User: Which surface does the binder cover on this target, a type II toxin-antitoxin system RelE/ParE family toxin from an unclassified Sphingopyxis? The binder is an 86-residue minibinder.

Target: MKRVIWTEAAINDLHAIERYLVETYSPVFARQIIASLIEAAHWLLDHPHGGSPLQIEGWRKWRPRKSRHILIYRTANDGIEVLRVRQERNDWRPVPQD

Starting binder: QYPPFSSKYIDMLEEGKKSSLKKIKDPKDKALVEKIFNAAIGAAKNPEKRKEHLKALGALHVNNDMSDEVMDVFLKVLDIVDEALQ

Predicted complex (target, then binder):
């Protein structure tokens, strides 16, 4: 039996992301983004090693396709545990042009 | 009363619009990219209508099936807007 466990920190991260998107853009857009993050966590149930390993043993980082956010998670016997959800910047100017 | 975005971010959006429209050839993608930048630039320059412009920007994502090339532009534009609002 596999399941996604969201830590209190990860749930608070999702709430903060939702609040910002509702206030800045719209409730409909916010719901689509939050839904996509939840769906990405469920995708990891079938691909628990899909993310890149982090320095803390067992911790992994996954950036869903076409997303500005990453999931920080770890694998467990019965699924995955999402530890944090963080925005990761896309660098518009990856190298200084001087 | 909120000010316009810093000129740094307005310049990034204006430059990005120019370069993206030069690179993208598909007319449907060009039109959508133009709308994306115009909404972001509108939000950047018009604090009294910023929410209206940002709602329109989000609606472009909600209401359109964006190609990979358009989505890349959209995500970069959102990053600029998010950073400018911090």
């Amino acid at each position: 039996m596999k399941r996604v466990i969201w830590t209190e920190a990860a749930i608070n991260d999702l709430h903060a992301i939702e609040r910002y998107l509702v206030e800045t853009y719209s409730p409909v857009f916010a719901r689509q983004i939050i839904a996509s993050l939840i769906e990405a966590a469920h995708w990891l149930l079938d691909h628990p090693h899909g993310g890149s390993p982090l320095q803390i043993e067992g911790w992994r980082k996954w950036r869903p396709r076409k997303s500005r956010h990453i999931l920080i998670y770890r694998t467990a016997n019965d699924g995955i545990e999402v530890l944090r959800v963080r925005q990761e910047r896309n660098d518009w100017r990856p190298v200084p042009q001087d | 009363q909120y000010p316009p975005f810093s000129s740094k971010y307005i310049d990034m959006l204006e430059e990005g619009k120019k370069s993206s429209l030069k690179k993208i050839k598909d007319p449907k993608d060009k039109a959508l990219v133009e709308k994306i930048f115009n909404a972001a630039i509108g939000a950047a320059k018009n604090p009294e209508k910023r929410k209206e412009h940002l709602k329109a920007l989000g609606a472009l994502h909600v209401n359109n099936d964006m190609s990979d090339e358009v989505m890349d532009v959209f995500l970069k534009v959102l990053d600029i807007v998010d950073e400018a609002l911090q």

Expert: It covers a helical patch bearing the target's Tyr20, Tyr25 and Phe29, and neighbouring basic loops around Arg68 and Arg89, mainly using its third and fourth helices. All structures and binding outcomes here come from computation, with nothing measured. Each design is compared with the parent, the best so far.

User: The binder's Lys76 rests against the target's Trp92. What does Lys76 to Ser do?

Expert: Predicted binding is essentially unchanged. Serine only grazes the target's Trp92 and Pro94, so the lysine's contact seems dispensable. The parent stays.

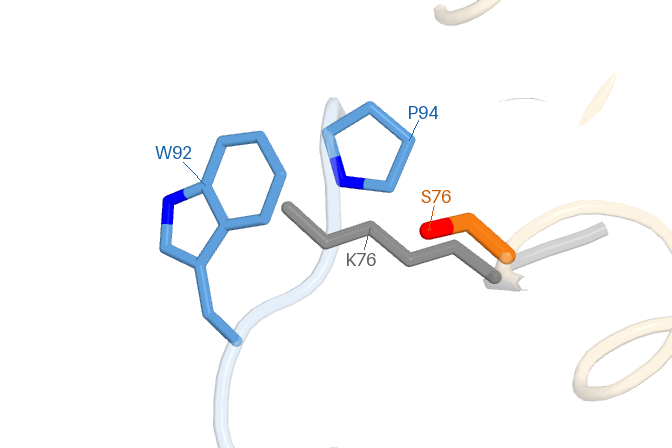
Lys76 to Ser near the target's Trp92 and Pro94, with the old side chain gray, the new one orange and target residues blue. These views use one predicted model apiece and draw its polar contacts as dashes; the text counts only contacts that most of the models share.

User: What about Leu54 to Tyr with Val81 to Tyr? Both originals touch the target's Tyr25, and Leu54 also meets Thr24.

Expert: This design is predicted to bind far more weakly and is dropped. It has no reliable modelled placement, so crowding by the larger rings is only a guess.

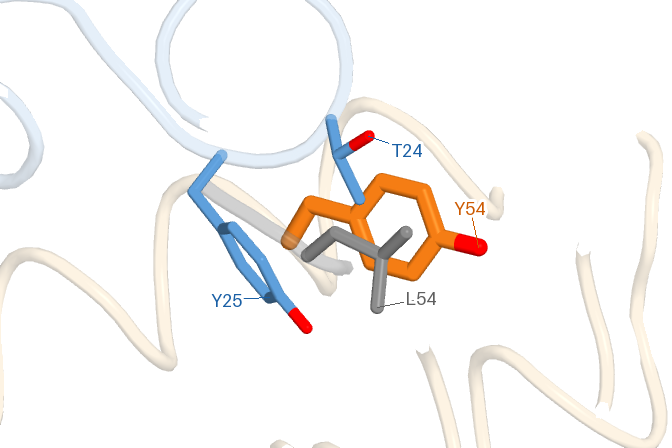
Leu54 to Tyr, with the target's Thr24 and Tyr25.

User: And Asp79 to Arg with Glu83 to Arg? Asp79 forms a salt bridge with the target's Arg68 and hydrogen bonds to Asn90, while Glu83 brushes its Arg89.

Expert: Predicted affinity holds about level, so the parent remains. Arg79 approaches the target's Arg63 and Arg83 its Arg89, but a new salt bridge from Arg79 to the target's Glu88 may offset the repulsion.

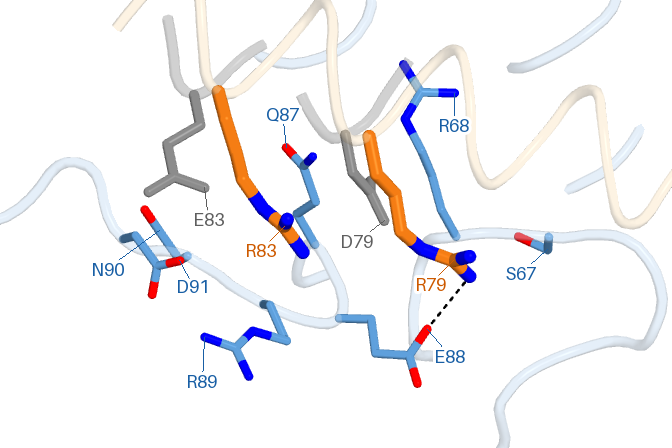
Asp79 to Arg and Glu83 to Arg, with target residues including Arg68, Glu88 and Arg89.

User: Suppose Lys76 to Ser, beside the target's Trp92, comes with Glu83 to Asp, near its Arg89?

Expert: Predicted binding is about the same, and neither is kept. Ser76 touches the tryptophan and Asp83 pairs with the target's Arg89 and Arg93. Exposed salt bridges often add little, since water competes for the charges.

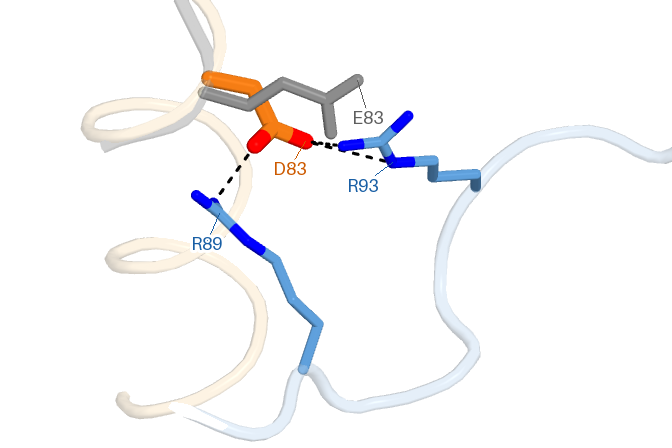
Glu83 to Asp, with the target's Arg89 and Arg93.

User: Leu75 lies against the target's Lys66 and Arg68. How does Leu75 to Gln fare?

Expert: It is predicted to strengthen binding, and becomes the parent. Glutamine keeps those contacts and hydrogen bonds to the Lys66 backbone, while the binder's Glu83 gains a salt bridge to the target's Arg89. An amide probably suits this polar loop better than leucine, which cannot bond to it.

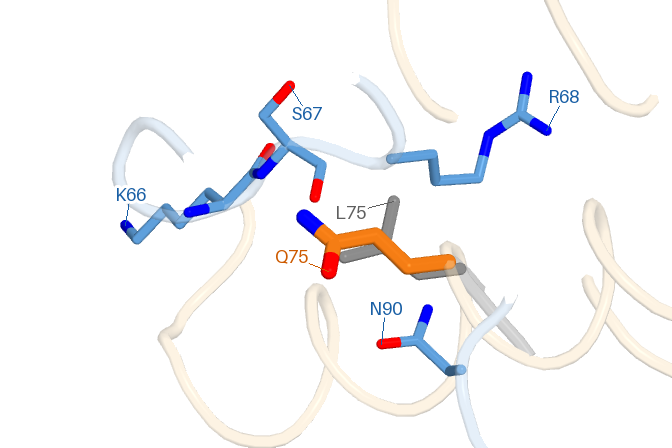
Leu75 to Gln, with the target's Lys66, Ser67, Arg68 and Asn90.

User: What about Met12 to Val with Gly58 to Ser? In this parent, Met12 contacts the target's Trp92 and Pro94, and Gly58 hardly reaches its Phe29.

Expert: Predicted affinity increases, and both changes carry forward. Val12 meets the target's Arg93, and Ser58 nestles against its Tyr25 and Phe29. Serine may fill a gap beside those rings, though the two changes cannot be credited separately.

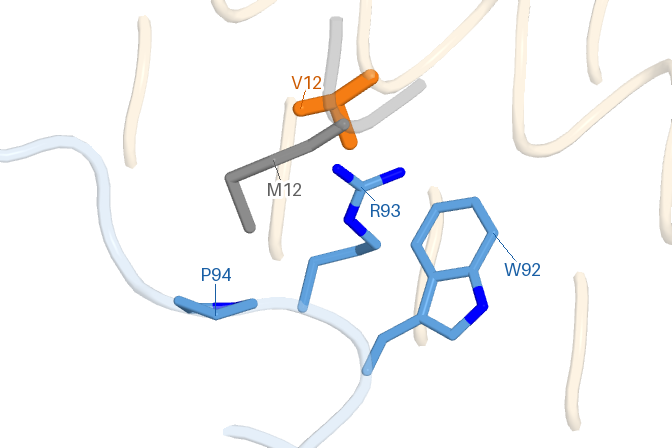
Met12 to Val, with the target's Trp92, Arg93 and Pro94.

User: His61 touches the target's Phe29 and hydrogen bonds to its Gln32. What follows from His61 to Tyr?

Expert: Predicted binding is effectively unchanged, leaving the parent in place. Tyrosine contacts the target's Phe29 and Ile33 but gives up the hydrogen bond, apparently an even trade.

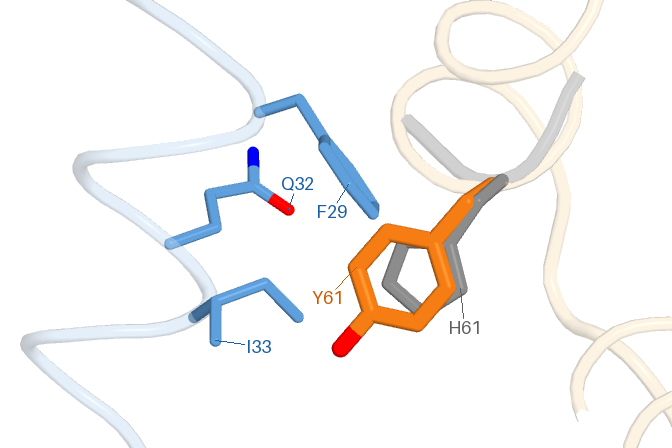
His61 to Tyr, with the target's Phe29, Gln32 and Ile33.

User: And Asp79 to Ser, where the aspartate engages the target's Arg68, Arg89 and Asn90?

Expert: The design is predicted to bind about as tightly, and is not adopted. Serine loses the salt bridge but still bonds to the target's Asn90 backbone, suggesting that the negative charge is optional.

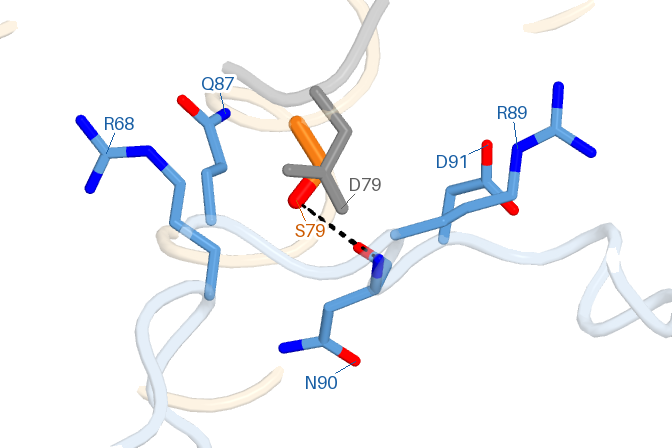
Asp79 to Ser, with target residues including Arg68, Arg89 and Asn90.

User: How about Leu54 to Tyr with Asp82 to Glu? Leu54 sits on the target's Thr24 and Tyr25. Asp82 hydrogen bonds to its Tyr20, Tyr25 and Gln87 and pairs with Arg68.

Expert: Predicted affinity decreases sharply, so the pair is discarded. Both new residues keep those partners, but the binder's Lys51 loses its bond to the target's Val22 backbone and its packing against Glu23 and Thr24. Extra bulk at either position may shift the binder.

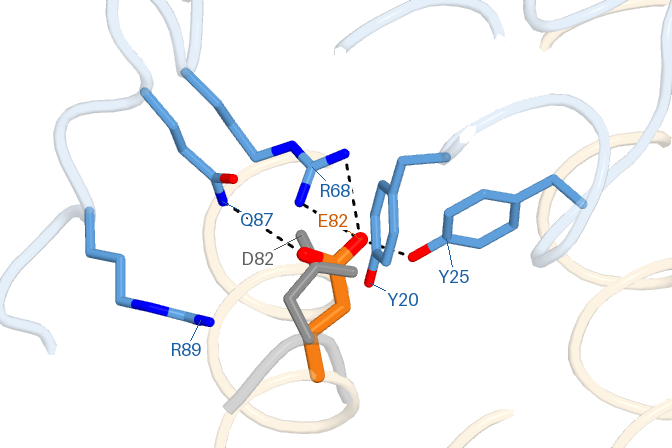
Asp82 to Glu, with target residues including Tyr20, Tyr25, Arg68 and Gln87.

User: What of Lys8 to Arg with Leu54 to Ile? Lys8 touches the target's Pro96 and pairs with its Asp98, and Leu54 rests on its Thr24 and Tyr25.

Expert: Together they are predicted to diminish binding greatly, and the parent stands. Arg8 loses the salt bridge. Ile54 keeps leucine's partners, yet the binder's Lys51 loses the same contacts again. Leucine's shape may matter, but either change could be responsible.

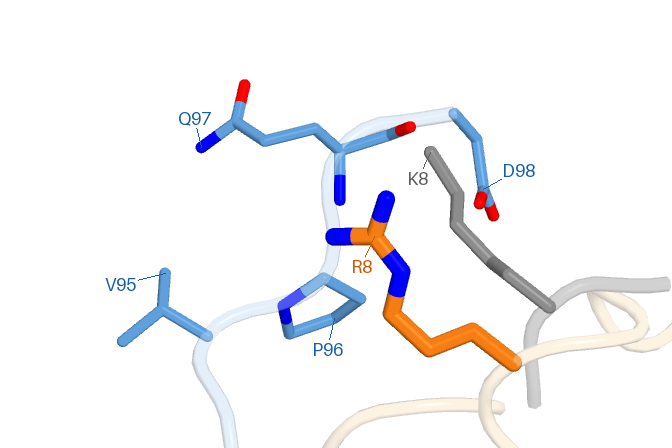
Lys8 to Arg, with the target's Val95 through Asp98.

User: Val12 contacts the target's Arg93. What happens with Val12 to Gln?

Expert: Predicted affinity scarcely moves, and valine stays. Glutamine only skims that arginine, so this contact probably contributes little.

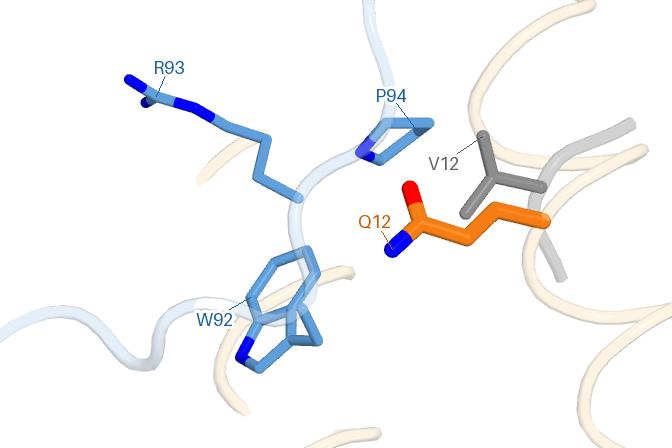
Val12 to Gln, with the target's Trp92, Arg93 and Pro94.

User: And Glu15 to Lys with His61 to Tyr? Glu15 has no lasting target contact, while His61 meets the target's Phe29 and Gln32.

Expert: Predicted binding is much the same, and neither is retained. Lys15 also stays clear of the target, and Tyr61 lies against its Phe29, Gln32 and Ile33, again seemingly exchanging a hydrogen bond for packing.

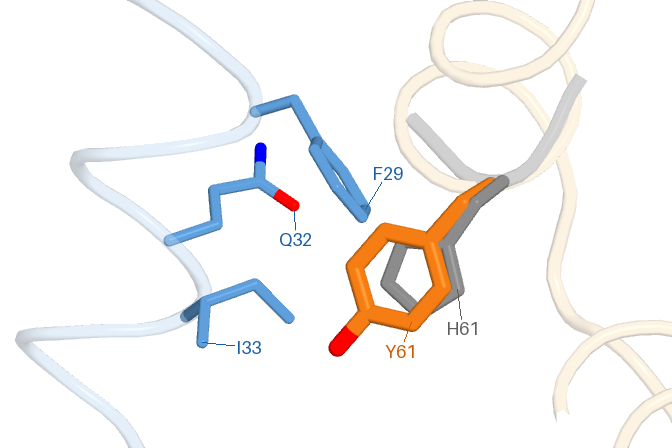
His61 to Tyr, with the target's Phe29, Gln32 and Ile33.

User: Lys55 lightly touches the target's Tyr25 and Ser26. What does Lys55 to Leu do?

Expert: It is predicted to weaken binding, so lysine stays. Leucine settles against the target's Ser26, but the binder's Lys51 and Leu54 both lose the target's Thr24. The new contact may come at the expense of the neighbours' fit.

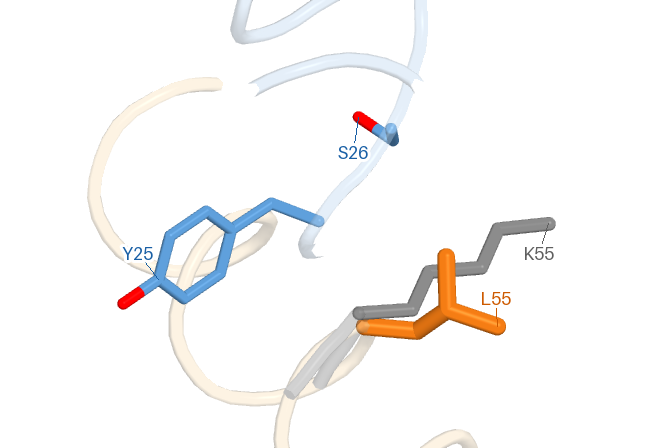
Lys55 to Leu, with the target's Tyr25 and Ser26.

User: What about Asp79 to Pro, at the residue linking the target's Arg68, Arg89 and Asn90?

Expert: Predicted binding is greatly reduced, and the change is rejected. Proline touches only the target's Arg68, and the binder's distant Lys51 loses contacts too. Since serine and, in a paired change, arginine are tolerated here, distortion of the fourth helix is a likelier cause than lost charge.

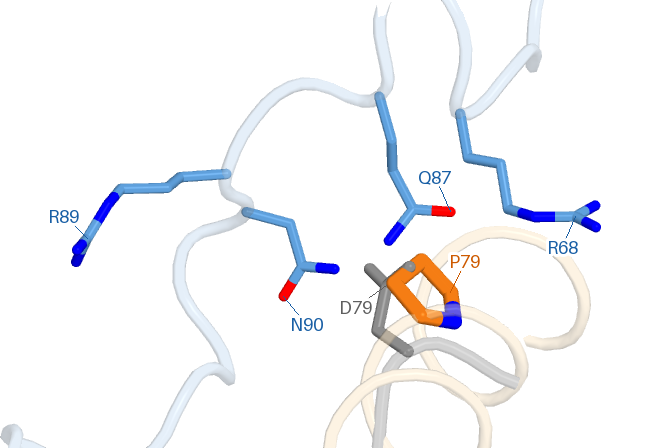
Asp79 to Pro, with the target's Arg68, Gln87, Arg89 and Asn90.

User: And Glu83 to Pro with Leu85 to Gln? Glu83 lies against the target's Arg89, and Leu85 grazes its Tyr20 and Thr24.

Expert: The design is predicted to bind much more weakly and is set aside. Pro83 meets the target's Thr24 instead, and Gln85 has no stable partner. Proline may disturb the helix and shift the pose, though losing the leucine could also matter.

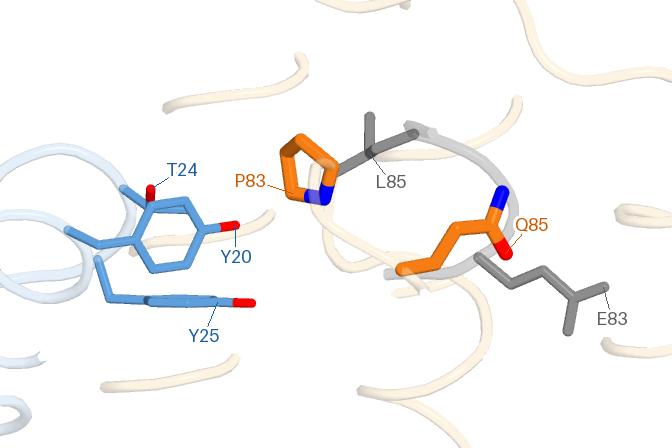
Glu83 to Pro and Leu85 to Gln by the target's Tyr20, Thr24 and Tyr25, with the old binder overlaid on the new pose.

User: How does His61 to Tyr fare with Gln75 to Asn? His61 meets the target's Phe29 and Gln32, while Gln75 bonds to its Lys66 backbone and touches Lys66 and Arg68.

Expert: The pair is predicted to boost binding, giving a new parent. Tyr61 contacts the target's Phe29 and Ile33, and Asn75 keeps the backbone bond and the Arg68 contact. Tyrosine alone makes no predicted difference, which points to asparagine or the combination. The shorter amide may hold that bond with less flexibility.

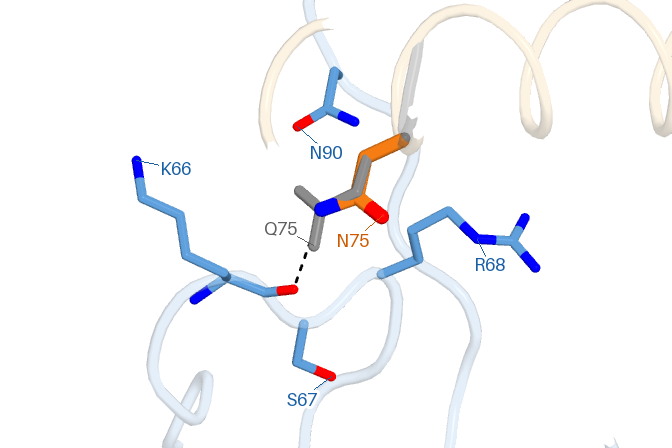
Gln75 to Asn, with the target's Lys66, Ser67, Arg68 and Asn90.

User: In this parent, Lys76 just reaches the target's Asn90. What does Lys76 to Ser do here?

Expert: Predicted affinity is about level, so the parent is kept. Serine touches the target's Trp92, while the binder's Asp79 loses a bond to the target's Asn90. Position 76 appears undemanding.

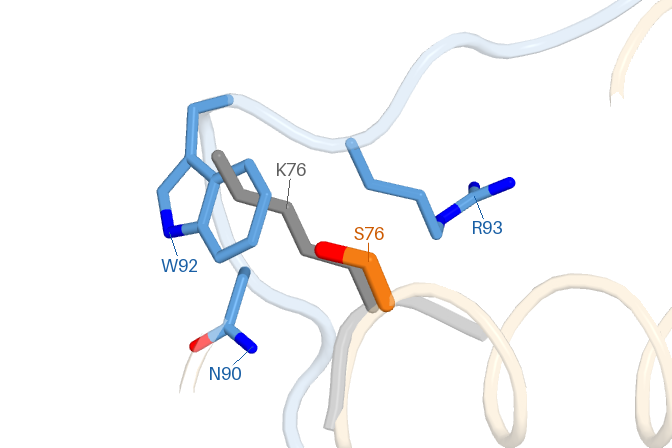
Lys76 to Ser, with the target's Asn90, Trp92 and Arg93.

User: What about Lys51 to Arg with Leu54 to Pro? Lys51 bonds to the target's backbone at Val22 and Glu23, and Leu54 covers its Thr24 and Tyr25.

Expert: Predicted affinity decreases steeply, and both are dropped. Arg51 loses those bonds and only brushes the target's Glu23, while Pro54 keeps leucine's partners. The lost bonds, a distorted third helix or both could explain it.

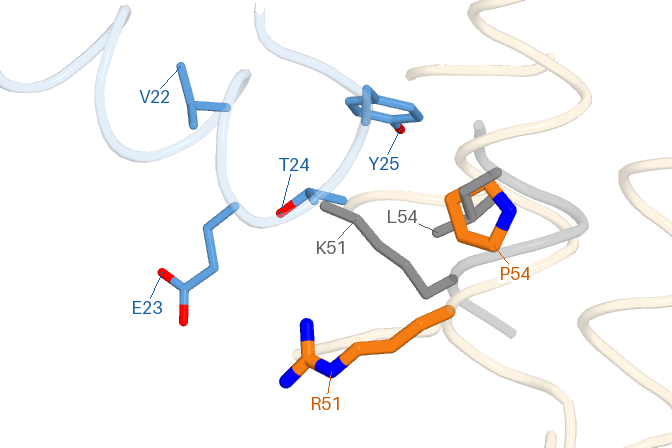
Lys51 to Arg and Leu54 to Pro, with the target's Val22 through Tyr25.

User: Leu78 sits among the target's Tyr25, Phe29 and Arg68. What comes of Leu78 to His?

Expert: It is predicted to weaken binding severely, so leucine stays. Histidine keeps those neighbours and adds hydrogen bonds to the target's Tyr25 and Arg68, but the binder's Asp82 loses its bond to the target's Gln87. Burying a polar ring here probably costs more than the new bonds return.

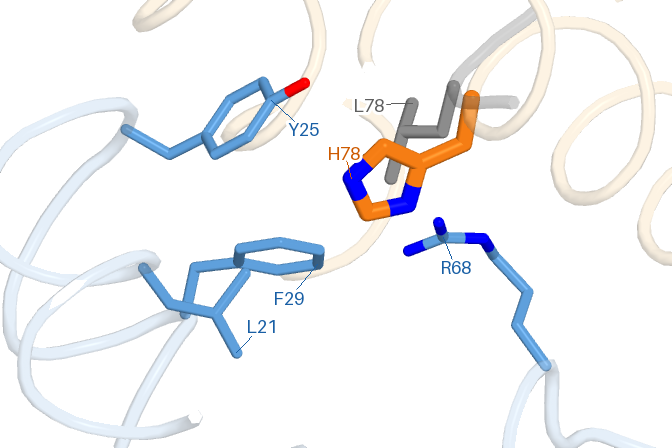
Leu78 to His, with the target's Leu21, Tyr25, Phe29 and Arg68.

User: Which design is best overall?

Expert: The one with Met12 to Val, Gly58 to Ser, His61 to Tyr and Leu75 to Asn, reached by way of glutamine. It is predicted to bind far more tightly than the start, with a confidently modelled interface.

Its sequence: QYPPFSSKYIDVLEEGKKSSLKKIKDPKDKALVEKIFNAAIGAAKNPEKRKEHLKALSALYVNNDMSDEVMDVFNKVLDIVDEALQ

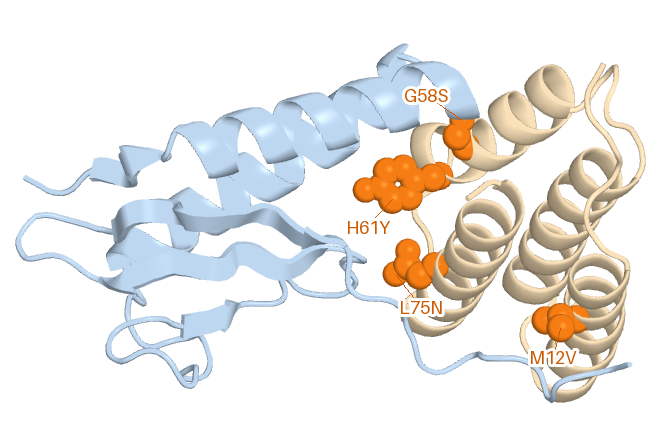
The whole final complex, with the target pale blue, the binder pale orange and side chains that differ from the start as orange spheres.

User: So what does this target want from a binder?

Expert: The predictions favor covering the target's Tyr25 and Phe29 with the binder's Leu54, Ser58, Tyr61, Val62, Phe74 and Leu78, a largely nonpolar face. The case for leucine is clearest at 78, since every unfavorable replacement at 54 comes with another change.

Around that face, they favor polar groups that reach the target's backbone: an amide at binder position 75 for Lys66, and lysine at 51 for Val22 and Glu23. The binder's Asp82 ties together the target's Tyr20, Tyr25, Gln87 and Arg68, though it is never changed alone. Binder positions 12, 76, 79 and 83 tolerate some variety, and extra salt bridges bring no predicted gain by themselves.

The predictions argue against proline in the contacting helices, histidine at 78, leucine at 55, and changes that pull the binder's Lys51 and Leu54 away from the target's Val22 to Thr24.